The target was an HTH arsR-type domain-containing protein from bacteria.

Target sequence: MTDKPLSADELVEALKALANPVRMQIVEWLRDQEGEFAEYEPIADRTEVGVCISHLKAKSGLAQSTVSSYMSTLERAGLVHSTRVGKWTHFKLDEERMKAVADAVSGR

Starting nanobody, numbered sequentially along the chain: QVQLVESGGGLVQPGGRLRLSCAASGFTFRLYVMQWYRQSPGTERELVAAIGLRGKETDYGDSVKGRFTISRDNAKTTVYLEMNSLKPEDTATYYCSAATPREEYWGRGTQVTVSS

This is the structural model for those sequences.
């Protein structure tokens, strides 16, 4: 949680990161990671670290480089946070940041 | 007092088989992702195999897929590497690794030599 509302630049970067149908879909999956990734056995505790990039690749059907690029874009915008556990990288949605973006767009 | 002790290495002919073990103590084994890495002189360590907490999710380096199998026994706090169809290129020191988001521990390694 930040003490500040999003700056105009931060808001624009978040909106740019979301302006892709597949990146939006990934964000929506991460909102309900228990439900959306139930068919994949967790490698580590998803409540702590989120969803493994290999499961994001499998569910999206994207090439490895494309998934990596999309997750990097979302992370640079602050919309997801990455954590490594051994060789596996996991991503967790920043729900507070998502709410801040929504509030800024709506004028709240 | 964290310990990871690899065993089962040795000299073997091409086409041969070995089974590596890594006995773990001093930490809560079932909470760690377990891995095997290997390193030859003059090279960087490379991932051989990795296994998730419950032993169901695994991954392998491209050069060992189909020949090596990682498994774990959480009750015995031990991770294994079954190595089949060994090649001279598999000659290396094999290291056991245990990882969480906050910690990573390494064993001292066991030597595997596949005679050429």

All structures and binding changes described here were computed from modelled interfaces rather than measured.

The first round tried p.Ala99Gly in the nanobody's CDR3, and the predicted binding verdict was unfavorable. Ala99 had only grazed the target's Val85 and Gly86, and glycine kept just a faint contact with Val85. Even a methyl group may have been useful here, or glycine may have loosened the loop. The starting design remained the baseline.

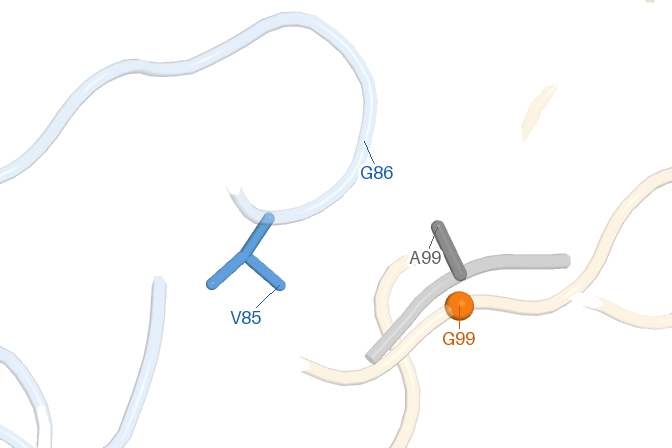
Close-up of p.Ala99Gly near Val85 and Gly86, with the old side chain in gray, the new one in orange and target residues in blue. These views use one predicted model apiece and draw its polar contacts as dashes; only those that persist from model to model count as bonds in the text.

The p.Arg54Gly variant, altered in CDR2, was predicted to bind better. Arg54 had lain against the target's Glu41 and formed a salt bridge with it. Glycine hardly reached that residue, but the binder's Lys56 gained a backbone hydrogen bond to it. Perhaps removing one of two neighboring long, positive side chains let the loop settle. This variant became the baseline.

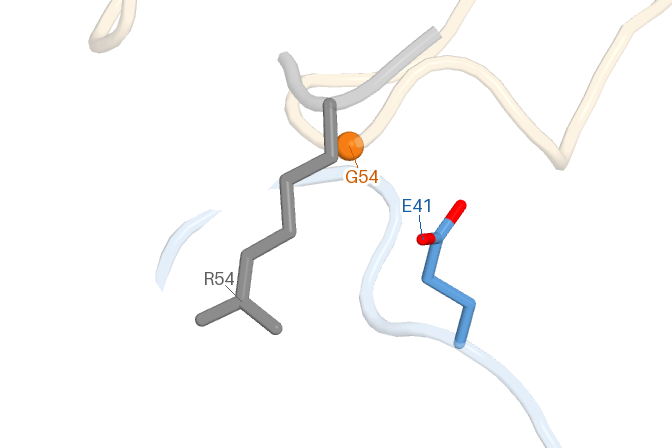
Position 54 in p.Arg54Gly, beside the target's Glu41.

Against that baseline, p.Lys56Ser with p.Pro101Arg was predicted to make a far poorer binder. Ser56 traded lysine's packing on the target's Glu41 for further hydrogen bonding, and the binder's Gly55 also bonded to Glu41. In CDR3, Pro101 had rested on the target's Val49, Thr83 and Val85, whereas arginine lost Val85. A flexible, charged residue may have suited this largely nonpolar patch poorly, though the two substitutions were not separated.

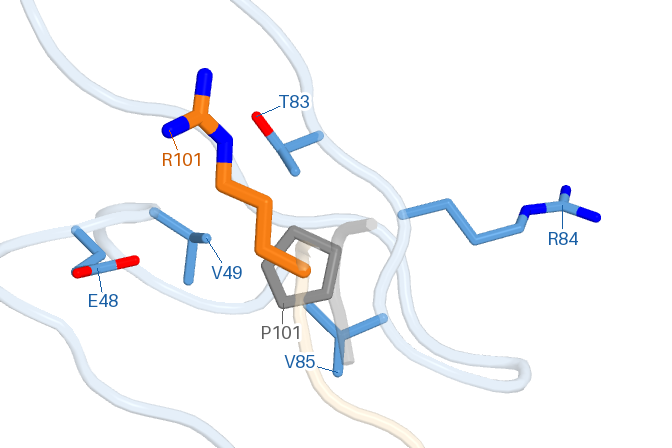
The p.Pro101Arg substitution with the target's Glu48, Val49, Thr83, Arg84 and Val85.

With p.Glu57Tyr in CDR2, the modelled interaction was weakened. Glu57 had contacted the target's Ile43 and His55 and hydrogen-bonded to the histidine. Tyrosine touched both, and Glu41 too, but lost that bond. New contacts elsewhere did not make up the difference, suggesting that the polar pairing mattered more than extra surface.

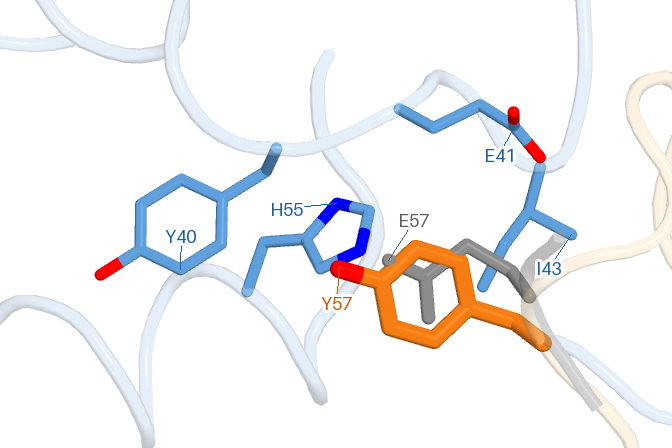
The p.Glu57Tyr substitution among the target's Tyr40, Glu41, Ile43 and His55.

Carrying p.Gly52Ala, also in CDR2, the predicted complex appeared less stable than the baseline. Gly52 had sat just within reach of the target's Ile43 and Trp88. Alanine pressed against Ile43, and the binder's neighboring Leu53 lost its main-chain hydrogen bond to that residue. The added methyl probably held the two backbones apart.

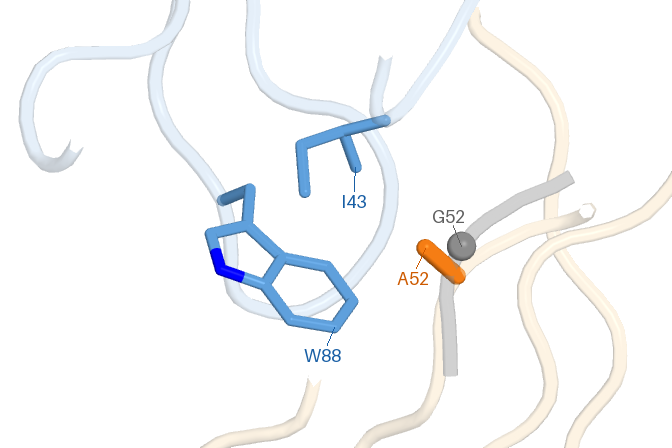
Close-up of p.Gly52Ala with the target's Ile43 and Trp88.

For p.Leu53Arg together with p.Ala99Tyr, the computed verdict was favorable. Arg53 kept the main-chain bond to the target's Ile43 and the packing on Ile43 and Ala44, and extended to Asp45. Tyr99 turned alanine's glancing contacts with Val85 and Gly86 into proper packing, while the binder's Gln35 gained contact with the target's Lys87. The ring plausibly filled spare room, but this round could not apportion the credit. Both substitutions entered the baseline.

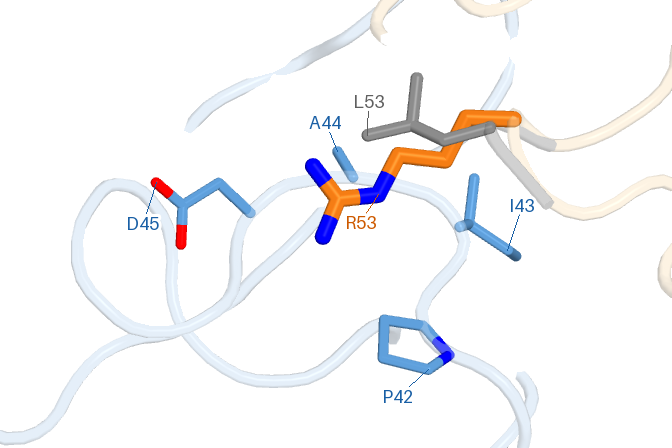
The p.Leu53Arg substitution alongside the target's Pro42, Ile43, Ala44 and Asp45.

The p.Thr100Ser variant was expected to bind far worse. Thr100, in CDR3, had only brushed the target's Val85, yet with serine the nanobody could not be placed reliably on the target. So slight a contact did not explain the loss; threonine may instead have supported the loop's shape.

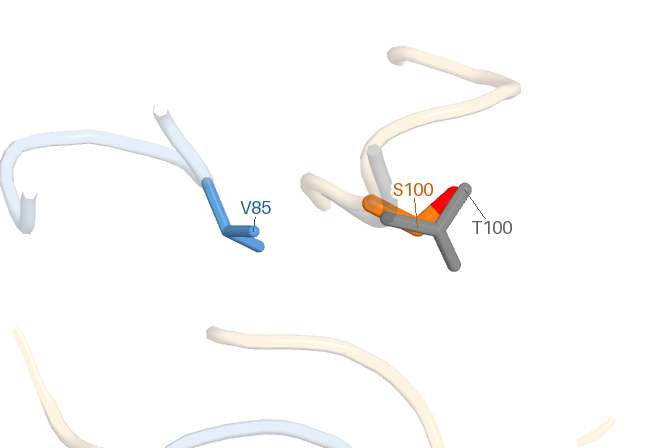
The p.Thr100Ser variant laid onto the earlier design's pose, near the target's Val85.

Relative to the baseline, p.Arg53Ile was predicted to give a better binder. Isoleucine gave up the target's Asp45 but retained the main-chain bond to Ile43 and the packing on Ile43 and Ala44. Reaching the aspartate was apparently unnecessary, and a compact hydrophobic side chain may have better matched those nonpolar neighbors. Ile53 was carried forward.

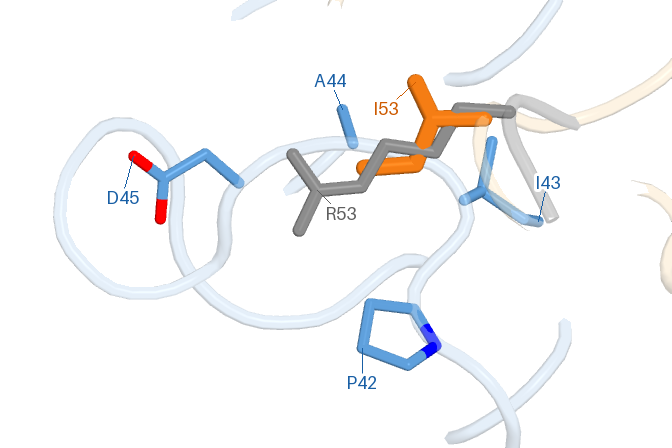
Close-up of p.Arg53Ile with the target's Pro42, Ile43, Ala44 and Asp45.

In the p.Asp59Ser variant, the predicted interaction was greatly weakened. Asp59, in CDR2, had lain against the target's Lys87 and formed a salt bridge with it. Serine, short and uncharged, yielded no dependable model of the complex, which suggested that the charge pair was an anchor.

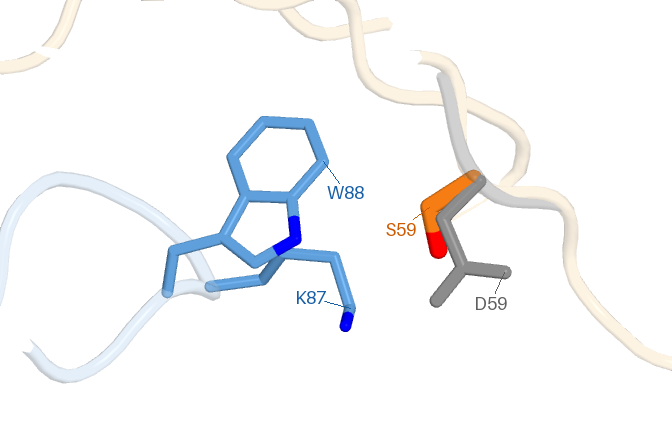
The p.Asp59Ser variant superimposed on the earlier design's pose, with the target's Lys87 and Trp88.

With p.Ala50Tyr in CDR2, the computed complex appeared much less stable. Ala50 had nestled against the target's Lys87 and Trp88, and with tyrosine no convincing binding arrangement emerged. There was probably no room for a ring where a methyl already touched both residues.

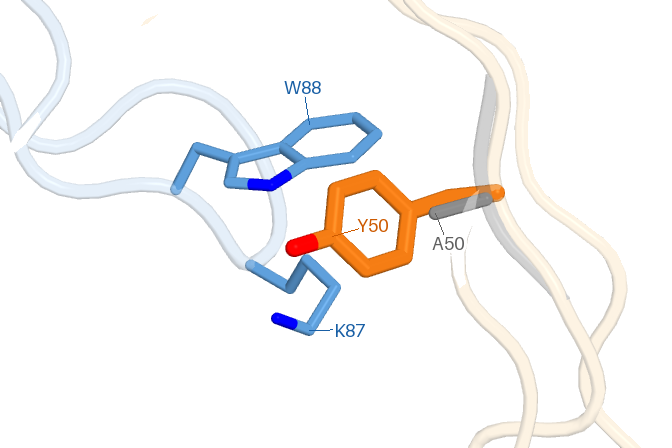
The p.Ala50Tyr variant laid onto the earlier design's pose, beside the target's Lys87 and Trp88.

For p.Lys56Leu with p.Glu57Leu, the predicted verdict was strongly unfavorable. Leu56 still leaned on the target's Glu41 but lacked the backbone hydrogen bond. Leu57 kept only Ile43, losing Glu41 and all contact with His55. Hydrophobic residues seemed a poor exchange along this polar edge, although neither substitution could be blamed alone.

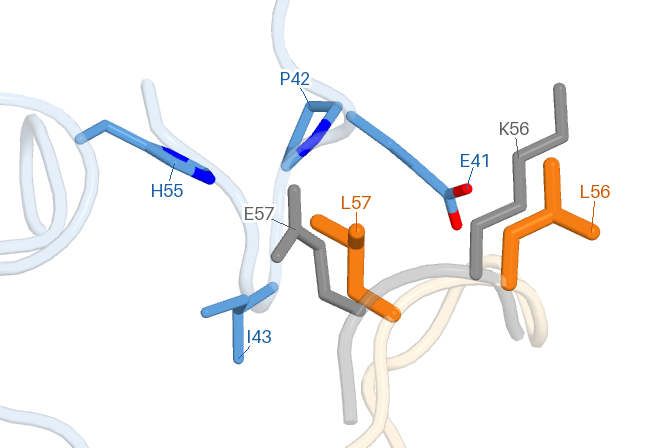
The p.Lys56Leu and p.Glu57Leu substitutions with the target's Glu41, Pro42, Ile43 and His55.

The variant combining p.Glu57Thr and p.Pro101Tyr was predicted to bind worse. Thr57 stayed on the target's Ile43 and made a backbone hydrogen bond to Glu41, but lost His55. Tyr101 hydrogen-bonded to the target's Glu48 and kept Val49, while letting go of Thr83 and Val85. The binder's Arg102 also lost its salt bridge to Glu48, and its Gln35 lost packing on Lys87. The new bonds apparently did not repay these losses.

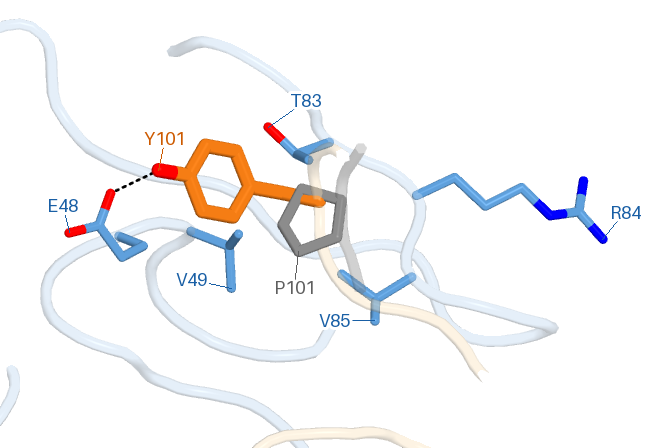
The p.Pro101Tyr substitution facing the target's Glu48, Val49, Thr83, Arg84 and Val85.

Compared with the baseline, p.Glu57Val was predicted to leave a poorer binder. Valine held on to the target's Ile43 but lost Glu41 and His55. Every replacement at this position had removed the hydrogen bond to His55, strengthening the inference that it was what made glutamate useful.

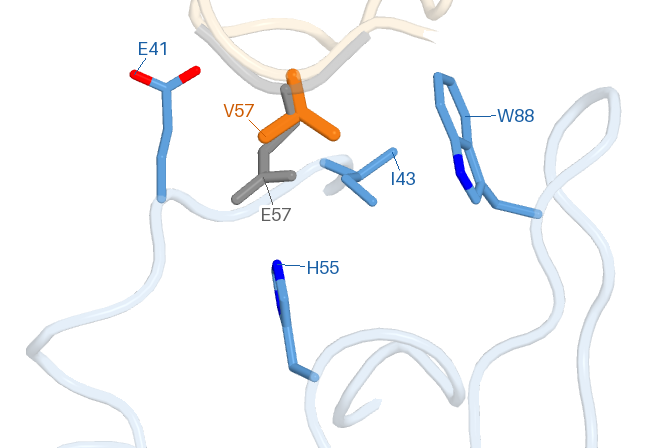
Close-up of p.Glu57Val with the target's Glu41, Ile43, His55 and Trp88.

With p.Tyr99Trp and p.Pro101Gly, the modelled interaction was severely weakened. Trp99 contacted the target's Arg84 and Val85 instead of Val85 and Gly86, while Gly101 kept only traces of proline's packing, at Val49 and Thr83. The binder's Gln35 lost Gly86 and its hydrogen bond to the Lys87 backbone, and contacts shifted in CDR1 and CDR2. The larger ring, the more flexible loop or both may have displaced the nanobody.

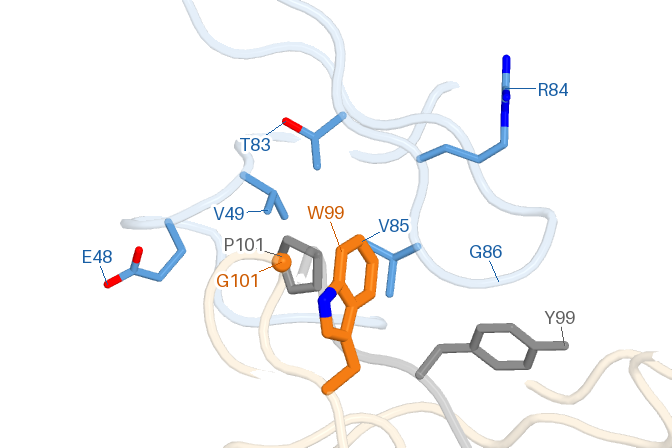
The p.Tyr99Trp and p.Pro101Gly substitutions with the target's Glu48, Val49, Thr83, Arg84, Val85 and Gly86.

Carrying p.Thr100Ile, the predicted complex appeared far less stable. Threonine had scarcely met the target's Val85, but isoleucine left the binding arrangement unresolved. Since serine offered a hydroxyl and isoleucine a branched side chain, and both fared badly, the loop may have needed those features together.

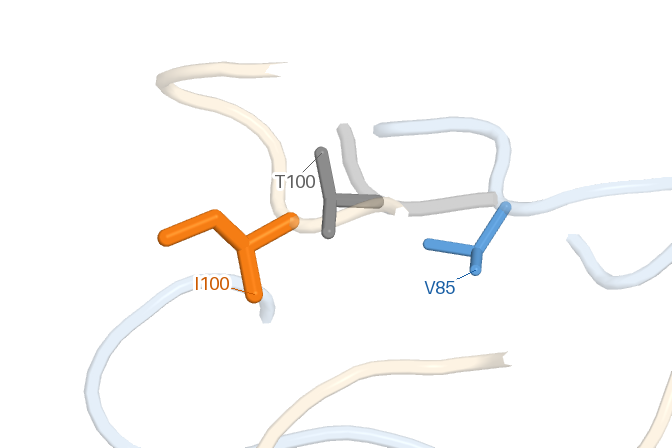
Position 100 in p.Thr100Ile, near the target's Val85.

For p.Tyr99Val, the computed verdict was strongly unfavorable. Valine kept the target's Val85 but lost Gly86, and the binder's Gln35 lost its packing on Gly86 and Lys87 along with its hydrogen bond to the Lys87 backbone. Size alone was an unlikely explanation, since alanine had supported that bond. Valine's branching close to the main chain may have disturbed the local fit.

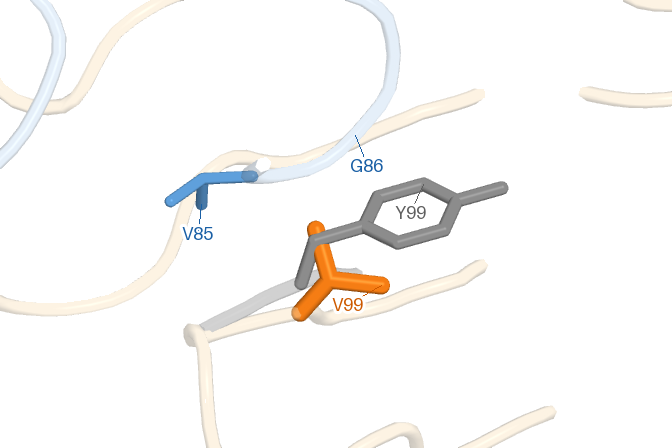
Close-up of p.Tyr99Val with the target's Val85 and Gly86.

The variant with p.Gly54Arg and p.Lys56Gly was predicted to bind about as well as the baseline. Arg54 lay against the target's Glu41 and Pro42, which glycine had only skimmed, and Gly56 lost lysine's packing but kept the backbone bond to Glu41. The binder's Glu57 gained a backbone bond to Glu41 while losing packing on His55. Arginine thus seemed tolerable once the neighboring lysine was gone, but the baseline was retained.

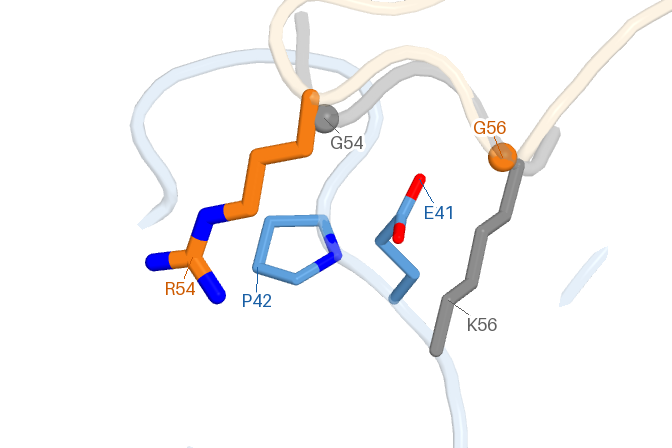
The p.Gly54Arg and p.Lys56Gly substitutions beside the target's Glu41 and Pro42.

Against the baseline, p.Ile53Leu with p.Lys56Gly left predicted binding essentially unchanged. Leu53 preserved the main-chain bond to the target's Ile43 and the contact with Ala44, though it no longer packed on Ile43. Gly56 again kept the backbone bond to Glu41, and the binder's Gln35 lost packing on Lys87. Backbone bonding seemed to matter more here than the exact side chains. Neither substitution was kept.

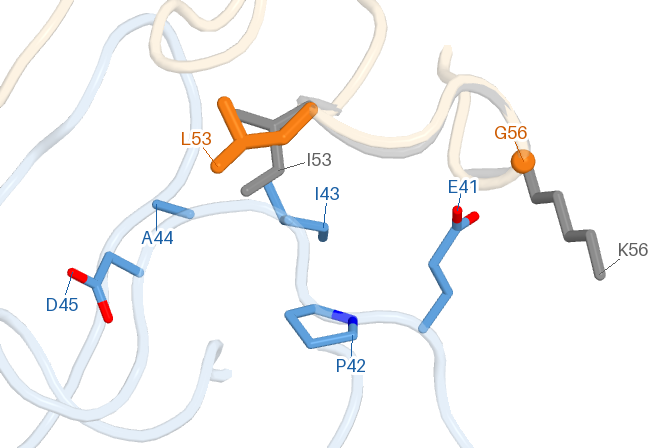
The p.Ile53Leu and p.Lys56Gly substitutions with the target's Glu41, Pro42, Ile43, Ala44 and Asp45.

The best design overall therefore differed from the start by p.Leu53Ile, p.Arg54Gly and p.Ala99Tyr. It was predicted to bind far better than the starting nanobody, with a confidently modelled interface.

Its sequence was: QVQLVESGGGLVQPGGRLRLSCAASGFTFRLYVMQWYRQSPGTERELVAAIGIGGKETDYGDSVKGRFTISRDNAKTTVYLEMNSLKPEDTATYYCSAYTPREEYWGRGTQVTVSS

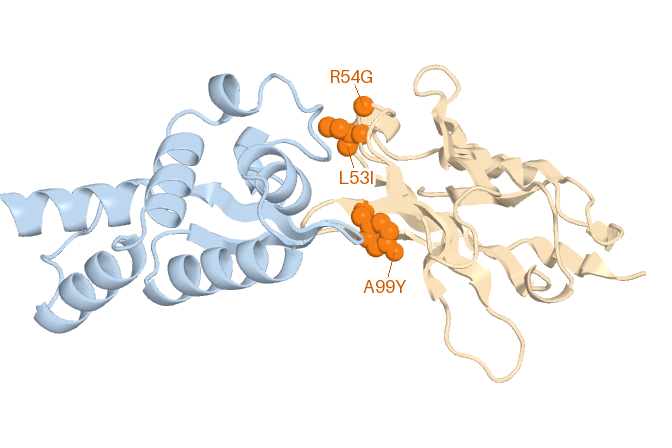
The whole final complex, with the target in pale blue, the binder in pale orange and the side chains that differ from the start as orange spheres.

Along the target's Glu41–Ala44 loop, the predictions favored a close backbone approach by CDR2: glycine at binder position 52, an aliphatic residue such as isoleucine at 53, and a backbone hydrogen bond from 56 to Glu41. Glycine was preferred to arginine at 54 when Lys56 was present. Glutamate at 57, bonded to the target's His55, outperformed aromatic and aliphatic replacements.

Around the target's Val85–Trp88, they favored a small residue at binder position 50, an acidic Asp59 paired with Lys87, and Tyr99 over Val85 and Gly86, with Gln35 bonded to the Lys87 backbone. The binder's Val33 and Leu47 added packing, and its Arg102 paired with Glu48, though these were never varied. Thr100 appeared necessary despite its minimal contact, and Pro101, covering Glu48, Val49, Thr83 and Val85, was never bettered, although it was replaced only in combinations. The predictions argued against adding bulk at 50 or 52, giving up the acidic residues at 57 or 59, placing glycine or valine at 99, and disturbing Thr100 or Pro101.